# Design review: a nanobody against bacterial cytosine deaminase

The nanobody covered a patch of bacterial cytosine deaminase made up of an exposed strand, a neighbouring helix and the adjoining loops. All structures and outcomes below are computational predictions, and no binding was measured.

Target sequence: MSGTLSDQHLLAEALEEARKGVASGGMPFGAVLVIGDRIVSRGHNRQIQDGDFLAHAEMTCLGAFLKSHPGPLKGDVVLAATEAPCPMCAGAAIVAGVSRIVIGETHHYSGAHDWLQTQEVELAVYQDPACIDLVTEFRRDHADRWNRFSAG

Starting nanobody: EVQLVESGGGVVQPGRSLRLSCAASGFTISDYPMHWVRQAPGKGLEWIGNIGADGTTNYNPSLKSLVTISRDDSTNTLYLQMNSLRAEDTAIYYCARLDGYIIRPGRLLGASGYWGKGTLVTVSS

Numbering runs sequentially along each chain and follows no antibody scheme. At the start, CDR3 lay along the strand, with binder Asp99, Tyr101 and Ile103 forming backbone hydrogen bonds to target Gln127, Val125 and Leu123, respectively. CDR2 and nearby framework residues rested on the target helix at His113, Asp114, Gln117 and Thr118. Every mutation was made in the binder, on the best design so far, called the baseline.

## Tyrosine in place of Asn58 and Gly100, valine in place of Ile103

This variant was predicted to bind more weakly than the starting design. In CDR2, Tyr58 traded asparagine's contact with target Asp114 for packing and a hydrogen bond at Ser110. In CDR3, Tyr100 leaned on target Tyr126, while the smaller Val103 kept isoleucine's contacts. No single mutation could be blamed.

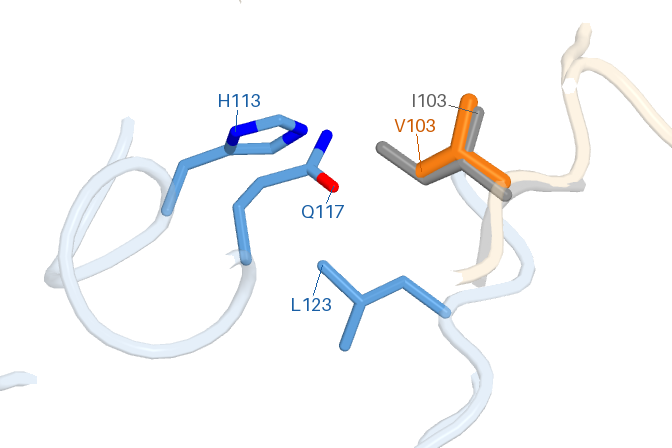
Valine (orange) in place of Ile103 (gray), with target His113, Gln117 and Leu123 in blue. The close-ups each come from a single predicted structure, whose polar contacts are dashed; the description keeps to bonds found in a majority of the models.

## Proline in place of Leu109

The result was a large predicted loss. Leu109, in CDR3, had only grazed target Glu122, yet the variant could not be placed reliably on the target. Proline restricts the backbone and lacks an amide hydrogen, so it may have distorted the loop.

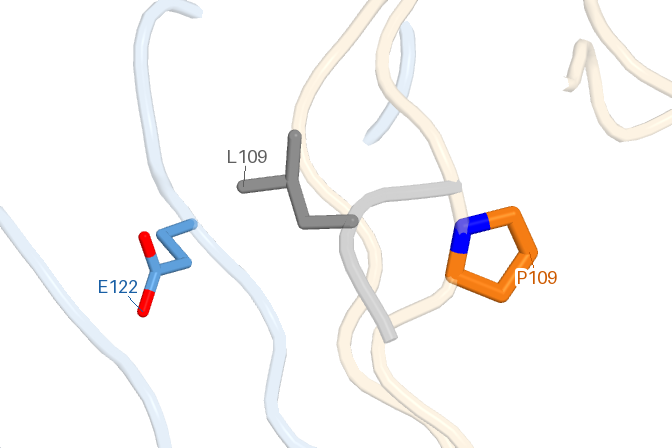
Proline in place of Leu109, overlaid on the baseline pose near target Glu122.

## Serine in place of Pro33, threonine in place of Leu98 and Ile102

By the score, this combination was far inferior. Positions 33 in CDR1 and 98 in CDR3 lost their faint contact with target Gln127. Ile102 had covered target Glu122 and Ala124, whereas Thr102 reached only Glu122. A smaller, polar side chain probably suited the strand less well, though the other mutations may also have altered the loops.

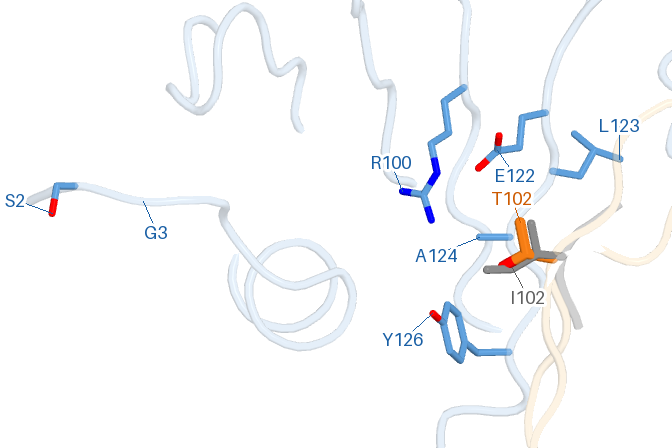
Threonine in place of Ile102, with target Glu122, Leu123, Ala124 and Tyr126.

## Glycine in place of Thr56, leucine in place of Ile103

The pair brought a predicted gain and became the baseline. Thr56 in CDR2 had made no consistent contact, but the Gly56 backbone formed a hydrogen bond to target Ser110. Leu103 preserved the contacts with target Gln117 and Leu123. Binder Tyr32, Pro33 and Asp54 also settled against target His107, Thr106 and Tyr109, respectively. This suggested a closer fit of CDR1 and CDR2, for which neither mutation could take sole credit.

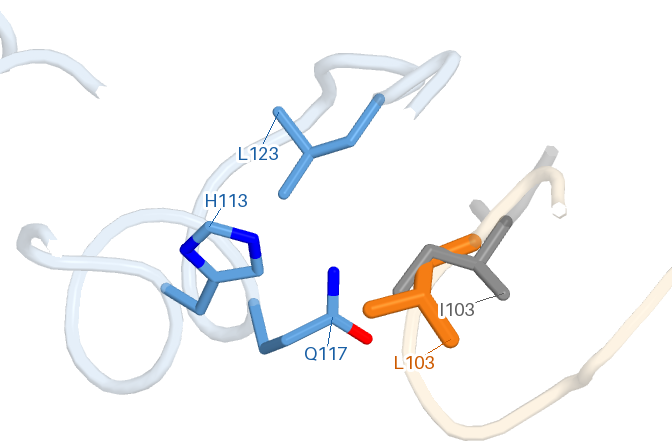
Leucine in place of Ile103, beside target His113, Gln117 and Leu123.

## Glutamate in place of Asp54, tyrosine in place of Gly100

Predicted binding was essentially unchanged, and the baseline stayed. Asp54 in CDR2 had touched target Tyr109 and hydrogen-bonded to Ser110, while the longer glutamate only brushed His107 and Arg139. CDR1 also left target Thr106 and His107. The new packing of Tyr100 against target Tyr126 may have offset these losses.

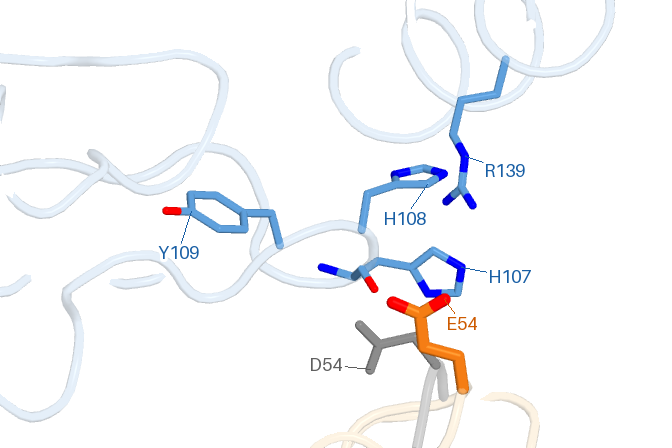
Glutamate in place of Asp54, with the old binder overlaid on the new pose near target His107, Tyr109 and Arg139.

## Asparagine in place of Tyr32, tyrosine in place of Asn58, valine in place of Ile102

This variant was expected to be a much weaker binder. Asn32 in CDR1 lost the ring's contact with target His107. Asn58 had hydrogen-bonded to the target backbone at Ser110, His113 and Asp114, whereas Tyr58 merely rested against Ser110 and Asp114. Val102 kept isoleucine's partners, which made the other two mutations likelier causes.

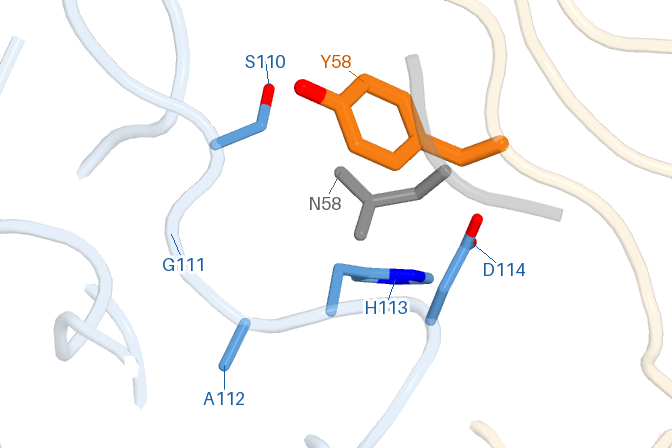
Tyrosine in place of Asn58, along target Ser110 to Asp114.

## Arginine in place of Pro105

With this mutation the nanobody was predicted to bind more tightly, and it was carried forward. Pro105 in CDR3 had skimmed target Gln117, Gln119 and Val121. Arg105 formed a salt bridge with target Glu120 and a backbone hydrogen bond to Gln117, and binder Tyr101 gained a hydrogen bond to target His113. A long, positive side chain beside an exposed carboxylate plausibly explained the gain, perhaps helped by a freer backbone.

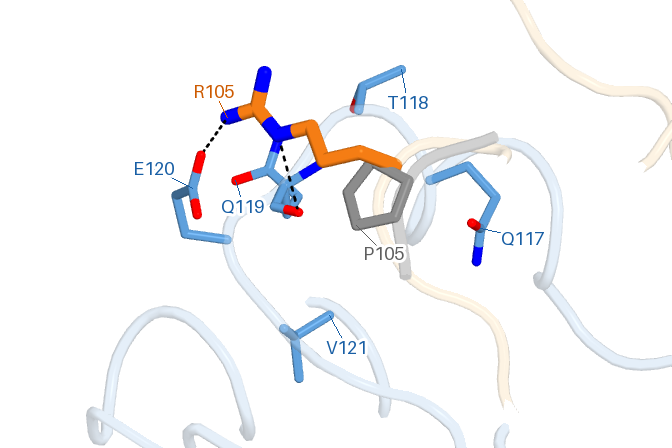
Arginine in place of Pro105, with target Gln117 to Val121.

## Glutamine in place of Gly52, tryptophan in place of Tyr101, tyrosine in place of Leu103

These mutations gave a predicted loss. Gln52 in CDR2 bonded to the backbone of target Thr106. Trp101 stayed on target Val125 but left His113, which Tyr103 engaged instead. CDR1 meanwhile lost its hold on target His107, so the added bulk may have shifted the binder despite the new contacts.

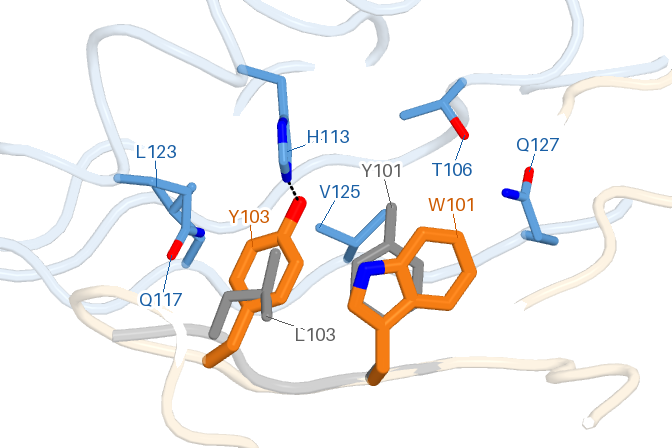
Tyrosine in place of Leu103 and tryptophan in place of Tyr101, with target His113, Gln117, Leu123 and Val125.

## Phenylalanine in place of Leu103

This single mutation was far inferior by the score. Phe103 kept the backbone bond to target Leu123 and packed against Gln117 and Leu123, so its own contacts did not explain the result. Farther away, binder Tyr32 parted from target His107, and binder Asp54 from target Ser110. The rigid ring may have changed how the whole nanobody sat.

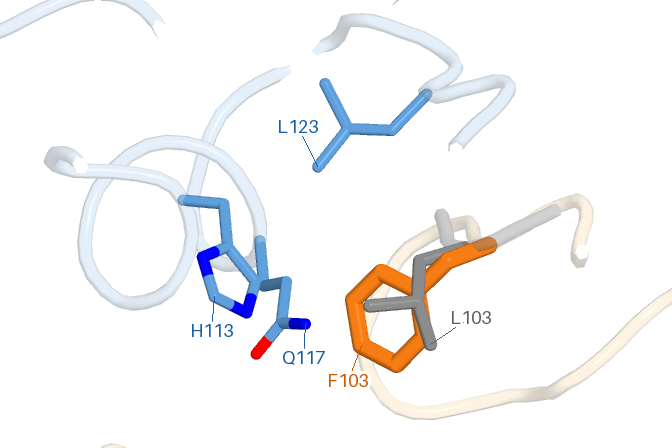
Phenylalanine in place of Leu103, with target His113, Gln117 and Leu123.

## Threonine in place of Pro33, methionine in place of Tyr101, asparagine in place of Leu109

Weaker binding was predicted for this variant. Met101 held on to target Val125 but, lacking tyrosine's ring and hydroxyl, lost His113. Thr33 and its CDR1 neighbours came away from target His107, while Asn109 remained as peripheral as leucine had been. Either lost histidine contact could have mattered.

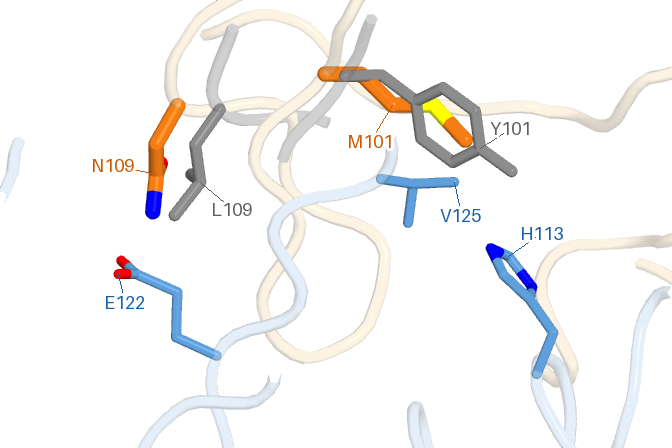
Methionine in place of Tyr101 and asparagine in place of Leu109, with target His113, Glu122 and Val125.

## Histidine in place of Tyr32

The variant was about level with the baseline by the score and was not kept. His32 lay against target His107 as tyrosine had, suggesting that either flat ring could serve at this CDR1 position.

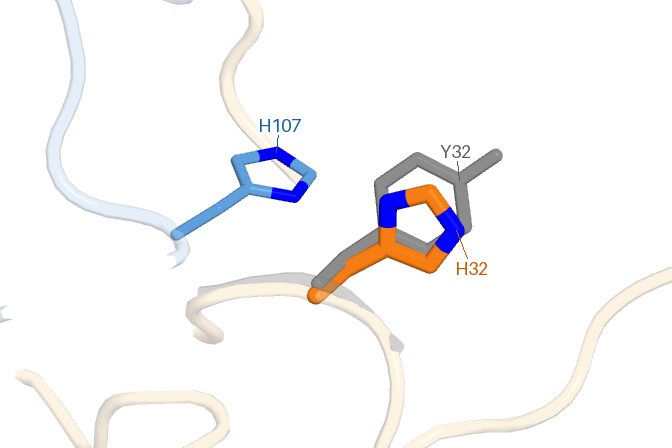
Histidine in place of Tyr32, beside target His107.

## Asparagine in place of Tyr59, threonine in place of Tyr101, isoleucine in place of Gly106

A large predicted loss followed, and no dependable binding arrangement emerged. Tyr59 in CDR2 had scarcely reached the target. In CDR3, however, Tyr101 had spanned target His113 and Val125, and the Gly106 backbone had bonded to target Gln117. Branched side chains at these two positions may have disrupted the loop, but neither was tested alone.

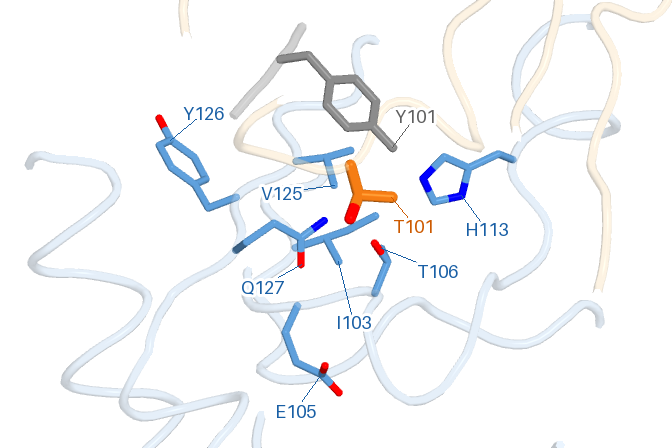
Threonine in place of Tyr101, overlaid on the baseline pose near target Thr106, His113 and Val125.

## Glutamate in place of Asp54, arginine in place of Tyr101

The pair was predicted to bind much more weakly. Glu54 moved from target Tyr109 and Ser110 to His107, which CDR1 released. Arg101 still hydrogen-bonded to target His113 but no longer packed against it. Because Glu54 had been tolerated in an earlier combination, suspicion fell mainly on the missing tyrosine ring.

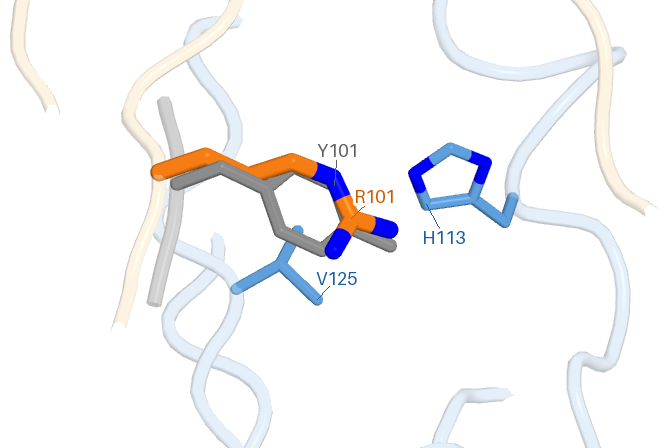
Arginine in place of Tyr101, with target His113 and Val125.

## Phenylalanine in place of Tyr59, lysine in place of Arg105

There was no clear predicted gain or loss, so the baseline stood. Lys105 reproduced the salt bridge to target Glu120 and the backbone bond to Gln117, suggesting that either positive residue would do. Phe59 bonded to target Asp114 through its own backbone, which required no hydroxyl.

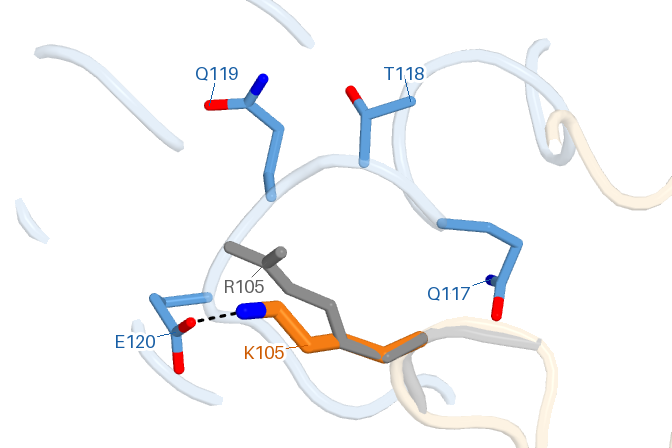
Lysine in place of Arg105, with target Gln117 to Glu120.

## Aspartate in place of Gly56

This variant was expected to bind about as well as the baseline and was not adopted. Asp56 lost the backbone bond to target Ser110, and CDR1 left target His107. New contacts may have compensated, including binder Asn58 with target Ser110 and framework Trp47 with target His113. Losing target His107 was therefore not always costly.

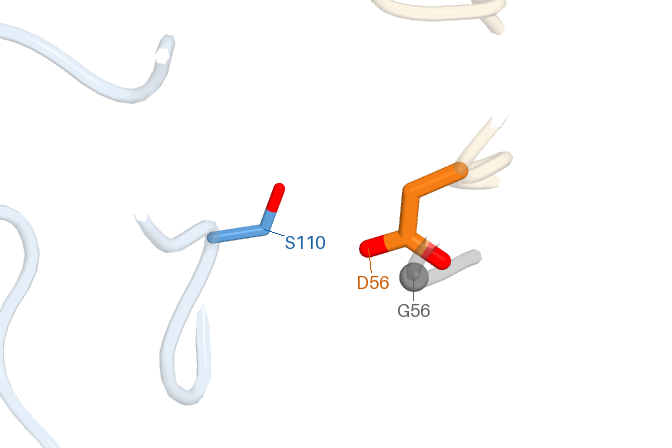
Aspartate in place of Gly56, near target Ser110.

## Lysine in place of Arg104

Predicted binding hardly moved, and arginine was retained. Lys104 in CDR3 kept the salt bridge to target Glu120 and the contact with Glu122, adding packing at Glu120 and Val121. Both long, positive side chains appeared to suit this acidic patch.

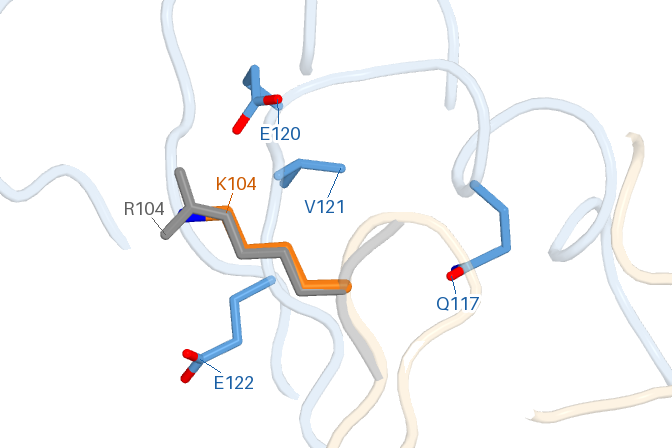
Lysine in place of Arg104, with target Gln117, Glu120, Val121 and Glu122.

## Proline in place of Ala53, asparagine in place of Tyr59, phenylalanine in place of Gly100

This variant was superior by the score, and all three mutations were kept. Pro53 in CDR2 packed against target His107 and Phe100 in CDR3 against target Tyr126, where alanine and glycine had made only glancing contact. Asn59 stayed at the margin, near target Asp114. The added nonpolar surface may have outweighed the loss of a salt bridge from binder Lys64 to target Asp114 and of a bond from binder Asp54 to the backbone of target Ser110. The mutations' separate contributions remained unknown.

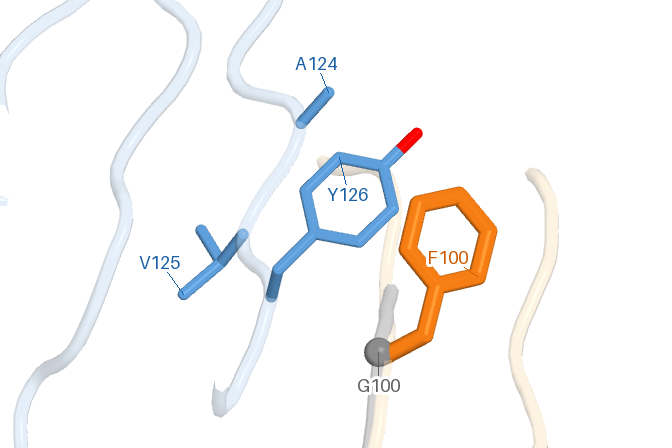
Phenylalanine in place of Gly100, with target Ala124, Val125 and Tyr126.

## The resulting design and what the target favored

That last variant was the best overall and was predicted to bind far more tightly than the start. It carried Pro53, Gly56, Asn59, Phe100, Leu103 and Arg105.

Final sequence: EVQLVESGGGVVQPGRSLRLSCAASGFTISDYPMHWVRQAPGKGLEWIGNIGPDGGTNNNPSLKSLVTISRDDSTNTLYLQMNSLRAEDTAIYYCARLDFYILRRGRLLGASGYWGKGTLVTVSS

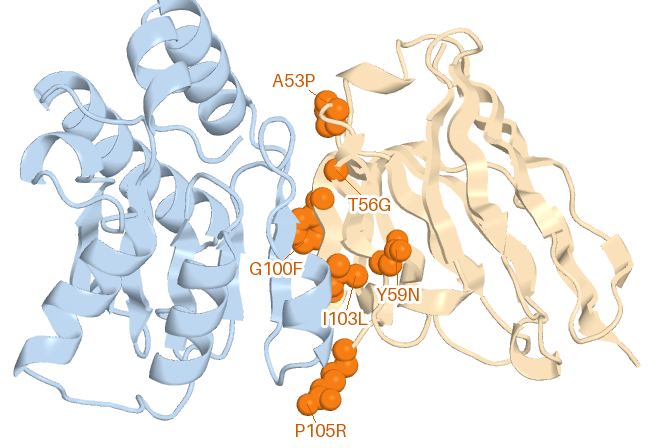
The final complex, with the target pale blue, the binder pale orange and side chains that differ from the start as orange spheres.

The predictions favored a CDR3 paired with the target strand through the backbone of binder positions 99, 101 and 103. Tyrosine suited position 101, offering target His113 both a ring and a hydrogen bond, and every replacement fared worse, although always alongside other mutations. The best design had aliphatic side chains at 102 and 103, and arginine or lysine served at 104 and 105, opposite target Glu120. An aromatic residue at 100 consistently reached target Tyr126, but its benefit was never isolated.

Outside CDR3, the favored designs kept a ring at binder position 32 and proline at 33 near target His107, joined in the best by proline at 53. They also kept the compact amide of Asn58 against the target backbone at the start of the helix.

The predictions argued most directly against phenylalanine at binder position 103 and proline at 109. With less certainty, since these came in combinations, they also disfavored tyrosine at 58, threonine at 102 and isoleucine in place of Gly106.